# Editing an antibody against a peptidyl-prolyl cis-trans isomerase

The target is a peptidyl-prolyl cis-trans isomerase: MKVATISTNKGDIRLELFADKAPKTVANFEKLASEGFYDGLKFHRVIEDFMIQTGCPNGTGTGGPGYTFEDEFHPELKHSGPGVLSMANAGPNTNGSQFFITHVKTDWLDGKHSVFGQVIGDSQDVVDSIQQGDVMEKVSVTEE

The starting antibody Fv, with its heavy chain (HC) and light chain (LC) each numbered sequentially: VH: QVQLLESGAVLARPGTSVKISCKASGFTFDDRRMHWVKQRPGQGLEWIGGNKPKYGNIMYDPKFQGRVTITADTSTSTVFMELSSLRSEDTAVYYCARLNPSSESYWGQGTLVTVSS VL: DIQMTQSPSSLSASVGDRVTITCKASQDLGRVLSWYQQKPEKAPKSLIYYADRLVDGVPSRFSGSGSGTDYTLTISSLQPEDFATYYCLQSFGFPYTFGGGTKVEIK

The two are predicted to dock like this:
């Protein structure tokens, strides 16, 4: 099981990555994490009772990794509750580096944003404590 | 079912303070922000601030900073708003609310505060 | 602070009319905008969240649309019970700000 650990100034967020159902999206996230791309990036968009968003290299929401890739939907991967890890985008097939983690069910996003992971354990409390401007100090992916 | 039950109407004199309450039920109280909204007679809605009790996180509109104090008692699922140094323009209905961008919002019935000399 | 400009401030309409109310924000809201209905001496009632998501139990004649800075509430065929004041709210960022309201009156 591939596990992402996002170490923040508020604690660690631990996520299962769905490598078999969303292999392209997980591979992109893992690559960027291994390169240190996410280290030091802030949560630039936090909407209470909705989600926390990050992964923008310039902190404005307009940045990405210099490329985009196709949406990767799976019928079992939906925004069905809190702690869903999903790709931010600017419309169809515009995935880059930005992602969000839900506070609540956001099922109107199904079929529009590629889900690729889920918060595990009780680290949802860290997700729920994140405020705009909080920082991802380190992002790593391990096999557990 | 979510319910927000506010305390009763208050008649107050200028220069005094008032503390009103909002008892919440039907959701997990301490990890949700409870908001206060002001509405003067015949006027629009104005956001005052809100408290997220679990994290001790309180936000105020700068226009109300310094005269309004929002507190909570998690053991009774109750949010309080205290407004000090009352003036005539503080005469309004004060709503507590669960302002929700991802589903239905919920509102208390409103508390009329009347400030008269 | 995000400024919300709601228009018109009031309108008169007949039963059956199509009514359109707009809110303009001073910055992109990412569709994080809600609509509320308020009748005299009553608390506001939730109509729409996330720009276009209808609250369960709200009649389908109500709809929301928009993105970026421009958002619209539409009542496709006005009914007698729809005469009320309508407000938008941005909850994208603190402080939260309401539009100035639109009073819909019977013609």
């Amino acid at each position: 099981m591939k596990v992402a650990t996002i170490s923040t100034n508020k604690g660690d967020i631990r996520l299962e990555l769905f490598a078999d159902k969303a292999p392209k999206t997980v591979a992109n996230f893992e690559k960027l994490a291994s390169e240190g791309f996410y280290d030091g990036l802030k949560f630039h968009r936090v909407i209470e009772d909705f989600m926390i968003q990050t992964g923008c290299p310039n902190g404005t929401g307009t940045g990405g990794p210099g490329y985009t890739f196709e949406d990767e939907f799976h019928p079992e991967l939906k925004h069905s509750g809190p702690g869903v890890l999903s790709m931010a985008n600017a419309g169809p097939n515009t995935n880059g580096s930005q992602f969000f983690i839900t506070h609540v069910k956001t099922d109107w996003l199904d079929g529009k944003h590629s889900v690729f992971g889920q918060v595990i354990g009780d680290s949802q409390d860290v997700v729920d404590s994140i405020q705009q401007g909080d920082v991802m100090e380190k992002v790593s992916v391990t096999e557990e | 079912q979510v319910q927000l039950l506010e305390s009763g109407a208050v008649l107050a004199r200028p220069g005094t303070s008032v503390k009103i309450s909002c008892k919440a039920s039907g959701f997990t109280f301490d990890d949700r922000r409870m908001h206060w909204v002001k509405q003067r007679p015949g006027q629009g809605l104005e956001w005052i601030g809100g408290n997220k009790p679990k994290y001790g996180n309180i936000m105020y509109d700068p226009k109300f900073q310094g005269r309004v104090t929002i507190t909570a008692d998690t053991s009774t699922s109750t949010v309080f708003m205290e407004l000090s140094s009352l003036r005539s323009e503080d005469t309004a209905v004060y709503y507590c609310a669960r302002l929700n961008p991802s589903s239905e919002s919920y509102w208390g019935q409103g508390t009329l505060v009347t400030v008269s000399s | 602070d995000i400024q919300m400009t709601q228009s018109p401030s009031s309108l008169s309409a007949s039963v059956g009319d199509r009514v359109t109310i707009t809110c303009k924000a001073s910055q992109d809201l990412g569709r994080v905008l809600s609509w509320y209905q308020q009748k005299p001496e009553k608390a506001p009632k939730s109509l729409i969240y996330y720009a276009d998501r209808l609250v369960d139990g709200v009649p389908s004649r109500f709809s929301g649309s928009g993105s970026g800075t421009d958002y619209t509430l539409t009542i496709s065929s006005l009914q007698p019970e729809d005469f009320a004041t309508y407000y938008c709210l941005q909850s994208f960022g603190f402080p939260y700000t309401f539009g100035g309201g639109t009073k819909v009156e019977i013609k």

All structures and binding outcomes here are computed predictions, not laboratory measurements.

## HC R98->T

Problem: HC R98, in CDR-H3, forms a salt bridge with target D49. What happens with a threonine there?

Solution: The variant scores far below the starting design and is dropped. T98 makes no lasting target contact, and HC R32 also loses its bridge to D49. Short, neutral threonine probably cannot replace arginine's reach and charge.

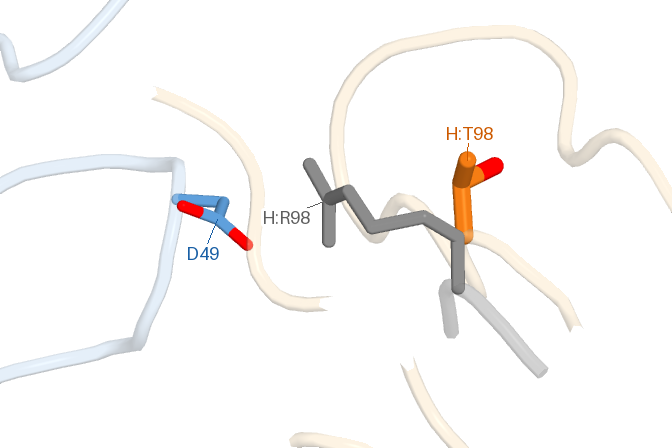
HC R98->T beside target D49, with the old side chain gray, the new one orange and target residues blue. The close-ups each come from a single predicted structure, whose polar contacts are dashed; some don't hold up in repeat predictions, and the text doesn't count them.

## HC Y55->F with LC R53->K, F92->Y and F94->P

Problem: HC Y55 lies against target D128 and S129. LC R53 meets target W108, LC F92 meets R45 and I47, and LC F94 meets E48. How do these edits fare together?

Solution: They are predicted to be harmless, with no real gain, so the starting design stays. F55 adds target D125, K53 keeps W108, and Y92 keeps only I47. P94 loses steady contact, and LC Y49 leaves W108. Gains and losses may cancel.

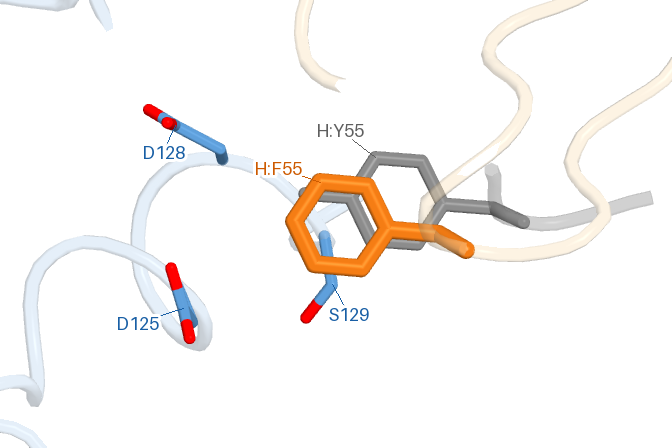
HC Y55->F with target D125, D128 and S129.

## LC F92->V

Problem: LC F92, in CDR-L3, rests against target R45 and I47. What does trading its ring for valine do?

Solution: The modelled interaction gets stronger, and this variant becomes the best design so far. V92 only grazes target V46 and I47, so added contact does not explain the gain. Perhaps a smaller side chain fits more easily beside this strand.

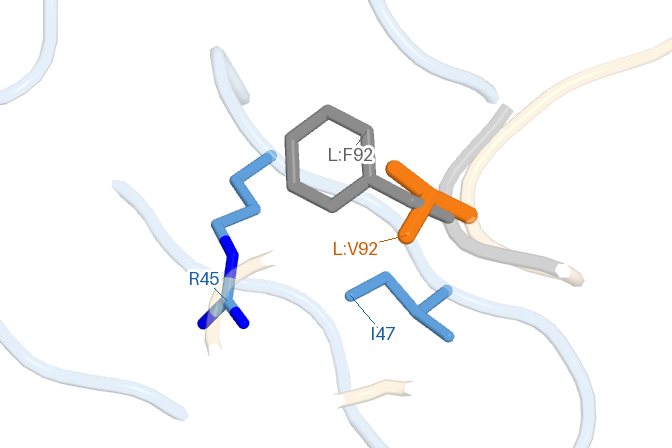
LC F92->V with target R45 and I47.

## HC R32->Y

Problem: HC R32, in CDR-H1, makes a salt bridge to target D49. Can tyrosine stand in?

Solution: The edit is predicted to be harmful and is discarded. Y32 just brushes D49, HC R98 loses its bridge to it, and LC F94 leaves target E48. HC R33 gains packing against E48 and LC V92 against I47, but this apparently cannot offset the lost charge pairing.

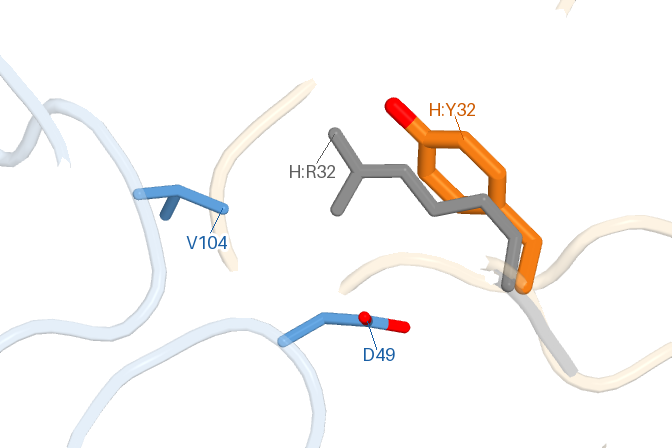
HC R32->Y with target D49 and V104.

## HC L99->N with LC Y50->W, R53->Y and Y96->W

Problem: HC L99 skims target D49, and LC Y96 skims E48. In CDR-L2, LC Y50 contacts target F50 and W108, while LC R53 contacts W108. What comes of larger rings and an added amide?

Solution: The variant scores well below the best design so far and is set aside. W50 and Y53 keep the old partners, Y53 hydrogen-bonds to target K112, W96 leans on E48, and HC Y55 gains D125. N99 still skims D49, but HC R98 and S102 lose their bonds to it. That loss may outweigh the gains, though no single edit can be blamed.

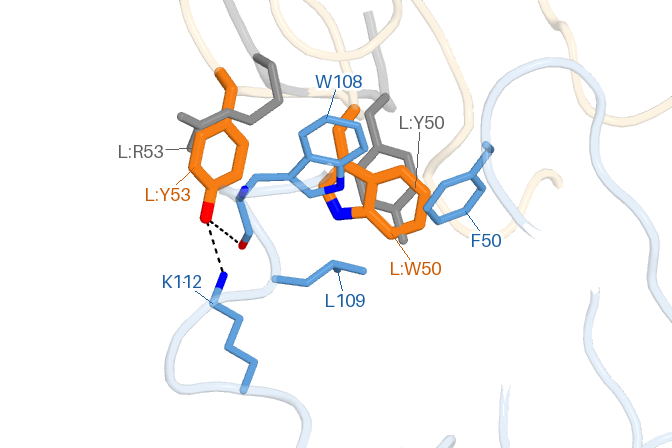
LC Y50->W and R53->Y with target F50, W108, L109 and K112.

## HC S102->A

Problem: HC S102, in CDR-H3, hydrogen-bonds to the backbone of target D49 and touches W108. How much does its hydroxyl matter?

Solution: Alanine is predicted to be tolerated but no better, so serine stays. A102 nestles against target F50 and W108, and nearby residues gain packing against D49 and I47. This may make up for losing both the hydrogen bond and HC R98's salt bridge.

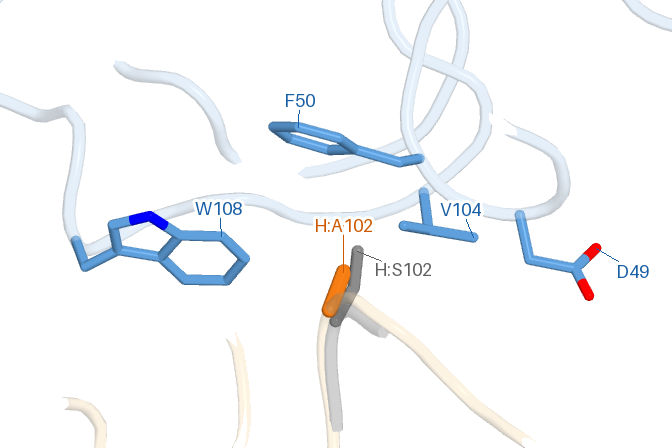
HC S102->A with target D49, F50, V104 and W108.

## HC S102->D

Problem: HC S102 sits between the backbone of target D49 and the ring of W108. How does an acid fare there?

Solution: The modelled interaction gets much weaker, and the edit is rejected. The pose shifts, leaving D102 against target V104 and W108. HC R32 and R98 lose their bridges to D49, and LC Y49 loses W108. A carboxylate probably suits neither the neighboring acid nor the nonpolar surface.

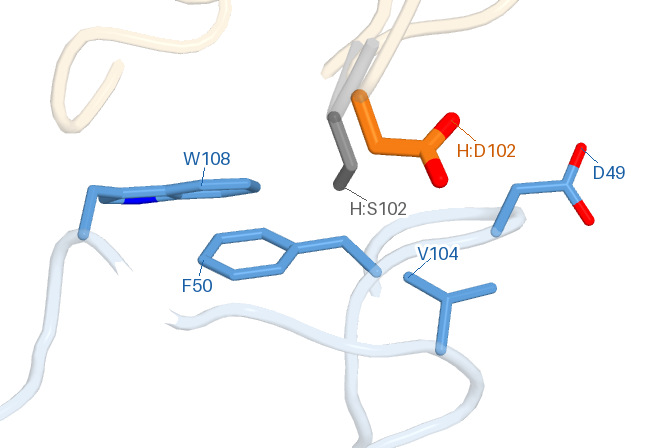
HC S102->D with target D49, F50, V104 and W108.

## LC V32->M

Problem: LC V32, in CDR-L1, sits against target I47 and F50. What does a longer nonpolar side chain do?

Solution: Methionine scores below valine, which stays. M32 keeps both partners, but LC Y49 loses target W108 and LC Y50 loses target F50. The extra length may disturb these neighboring rings.

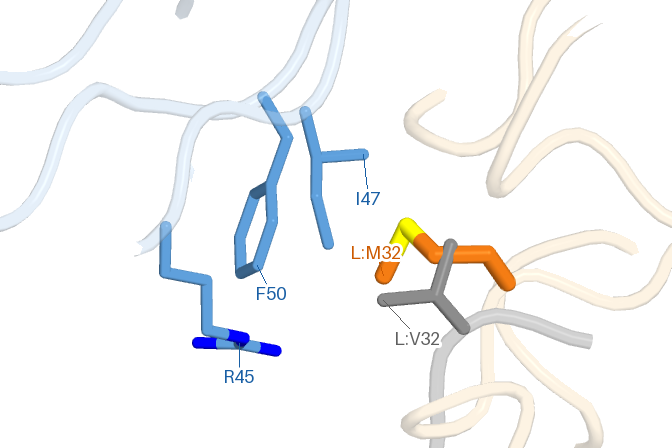
LC V32->M with target R45, I47 and F50.

## HC K52->Y, K54->S and Y55->M with LC V32->G

Problem: In CDR-H2, HC K52 lightly touches target E48 and D128, HC K54 pairs with D125, and HC Y55 covers D128 and S129. LC V32 meets target I47 and F50. What follows from replacing them all?

Solution: The combination is predicted to be severely damaging and is dropped. The antibody cannot be placed reliably, so its contacts are unknown. Removing positive charges near target acids and a nonpolar contact elsewhere may leave too little to hold it.

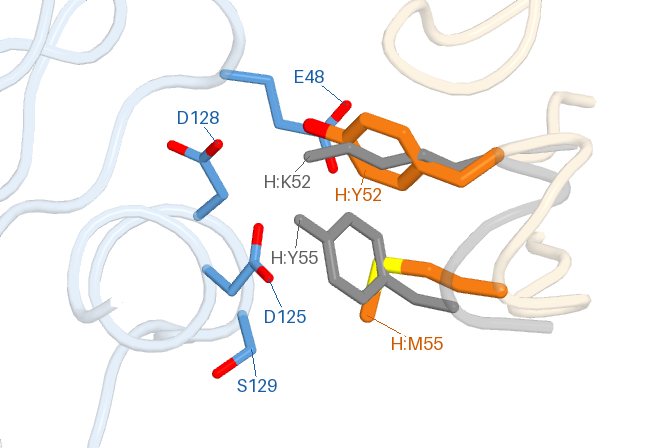
HC K52->Y and Y55->M, laid onto the earlier design's pose, with target E48, D125, D128 and S129.

## HC Y55->I, R98->S and S102->A with LC V32->W

Problem: HC Y55 contacts target D128 and S129, HC R98 and S102 bond to D49, and S102 also meets W108. LC V32 contacts target I47 and F50. How does this set fare?

Solution: It scores far below the best design so far and is discarded. No trustworthy binding arrangement emerges. Earlier single edits cast suspicion on losing R98 and enlarging V32, but this variant cannot separate the causes.

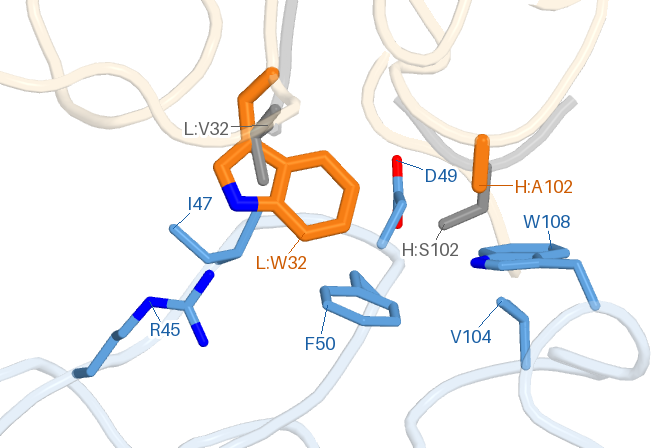
LC V32->W and HC S102->A with target R45, I47, D49, F50, V104 and W108.

## LC G30->F

Problem: LC G30, in CDR-L1, hydrogen-bonds to target R45 through its backbone. What happens when it gains a ring?

Solution: The edit is predicted to be helpful and joins LC V92 in the best design so far. F30 lies against R45 in place of the hydrogen bond. An aromatic face can cover arginine's long side chain and attract its charge, which may explain the gain.

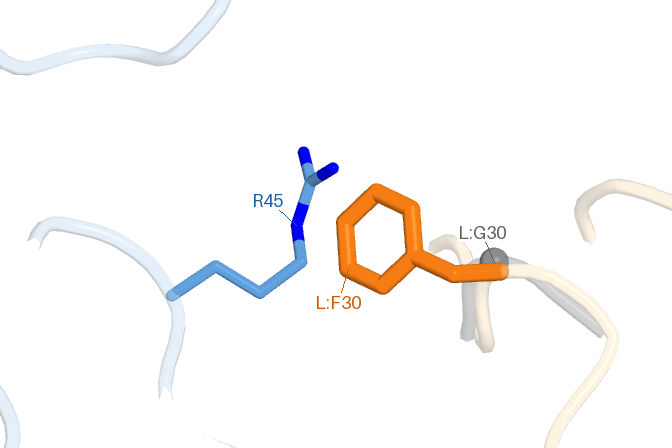
LC G30->F beside target R45.

## HC Y55->F

Problem: HC Y55 now rests against target D128, on a helix. What does removing its hydroxyl do by itself?

Solution: The modelled interaction is about unchanged, so tyrosine stays. F55 contacts D128 and S129, suggesting that the ring does the work and the hydroxyl is optional.

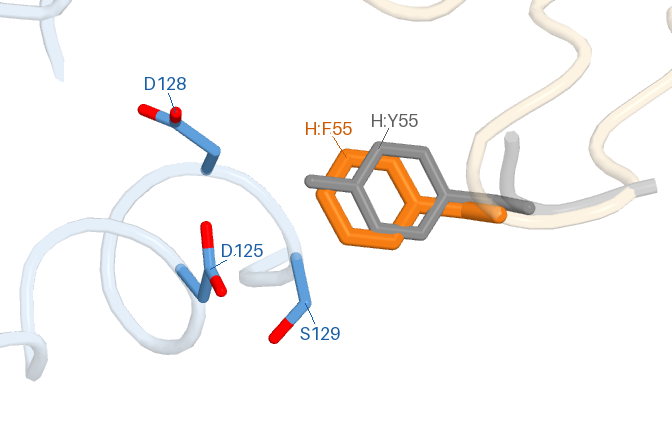
HC Y55->F with target D125, D128 and S129.

## HC R32->E and P101->L with LC Y49->F and Y50->R

Problem: HC R32 now only grazes target D49 and V104, while HC P101 presses against D49. Framework residue LC Y49 touches target W108, and LC Y50 touches F50 and W108. What do these edits do together?

Solution: They are predicted to be very harmful and are not kept. E32 puts a negative charge near D49, and HC R98's bridge disappears. L101 adds target F50, but R50 keeps only W108, which F49, HC S102 and LC R53 all leave. Repulsion and lost packing probably both contribute.

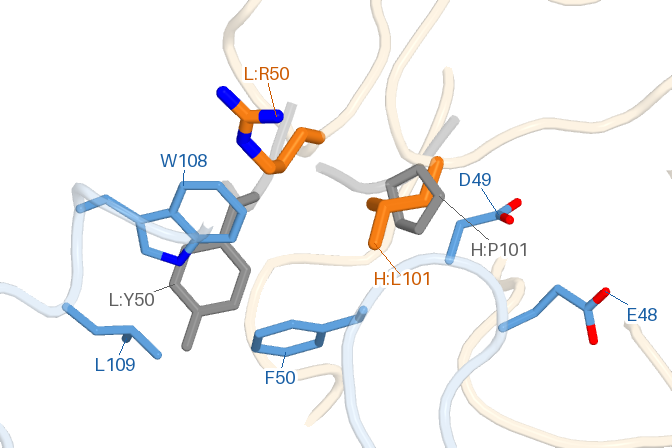
HC P101->L and LC Y50->R with target E48, D49, F50, W108 and L109.

## HC S102->N

Problem: HC S102 still bonds to the backbone of target D49 and touches W108. Can asparagine do the same job?

Solution: The variant scores far below the best design so far, and serine stays. N102 keeps both interactions, LC F30 gains target I47, and LC Y50 hydrogen-bonds to W108, while LC Y49 loses W108. These contacts do not explain so large a drop. A larger polar group may be costly to bury here.

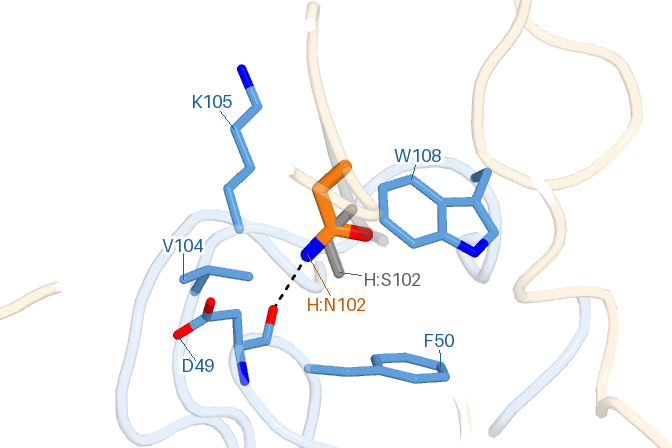
HC S102->N with target D49, F50, V104, K105 and W108.

## HC R32->K, Y55->F and S102->L with LC S91->L

Problem: HC R32 brushes target D49 and V104, HC Y55 meets D128, and HC S102 engages D49 and W108. LC S91, in CDR-L3, skims target I47. What results from this mostly nonpolar set?

Solution: The combination is predicted to be advantageous, and all its edits are kept. L102 settles against target F50 and W108, and F55 covers D128 and S129. K32 has no stable contact, while L91 still only skims I47. LC Y50 gains a hydrogen bond to W108 as LC Y49 loses that residue. Leucine plausibly suits the aromatic patch, but no edit can be credited alone.

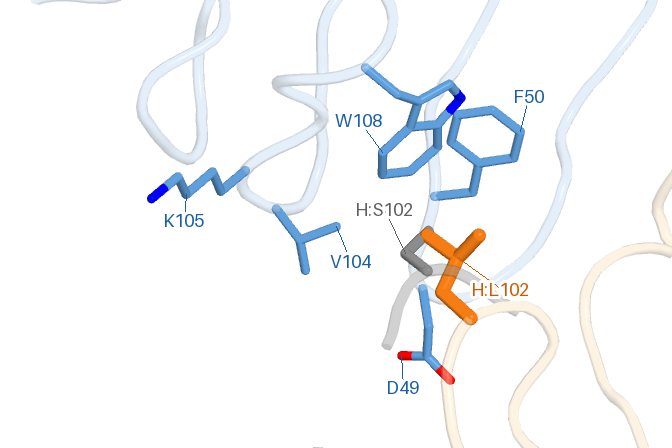
HC S102->L with target D49, F50, V104, K105 and W108.

## The resulting design

The best design overall carries HC R32->K, Y55->F and S102->L with LC G30->F, S91->L and F92->V. It scores far above the start, and its interface is predicted with confidence.

Its sequence: VH: QVQLLESGAVLARPGTSVKISCKASGFTFDDKRMHWVKQRPGQGLEWIGGNKPKFGNIMYDPKFQGRVTITADTSTSTVFMELSSLRSEDTAVYYCARLNPLSESYWGQGTLVTVSS VL: DIQMTQSPSSLSASVGDRVTITCKASQDLFRVLSWYQQKPEKAPKSLIYYADRLVDGVPSRFSGSGSGTDYTLTISSLQPEDFATYYCLQLVGFPYTFGGGTKVEIK

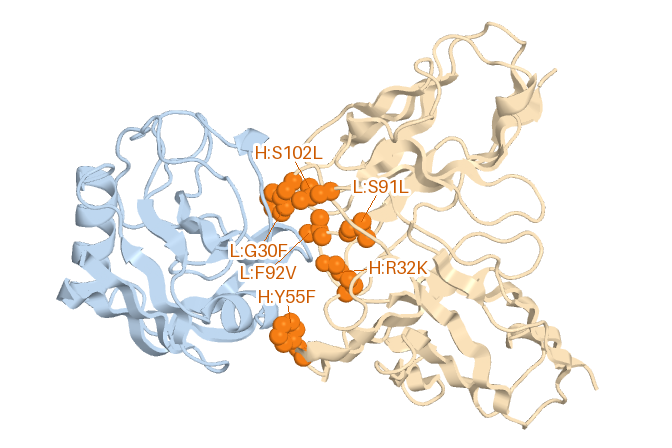
The whole final complex, with the target pale blue, the binder pale orange and side chains that differ from the start as orange spheres.

## What this target wants from a binder

The predictions favor positive side chains facing the target's acids: HC R98 at D49, HC R33 and K52 at E48, and HC K54 at D125. Of these, only R98 is edited alone, and threonine there is very costly.

They also favor nonpolar cover for target I47, F50 and W108, supplied by compact LC V32, aromatic LC Y50 and HC L102, with LC R53 alongside W108. Rings suit LC 30 against target R45 and HC 55 against D128 and S129, while LC 92 does better with valine than phenylalanine.

The predictions argue against acids near target D49, aspartate or asparagine at HC 102, tyrosine at HC 32, and a longer side chain at LC 32. Added contacts alone do not ensure stronger predicted binding, especially when the interactions around D49 are disturbed.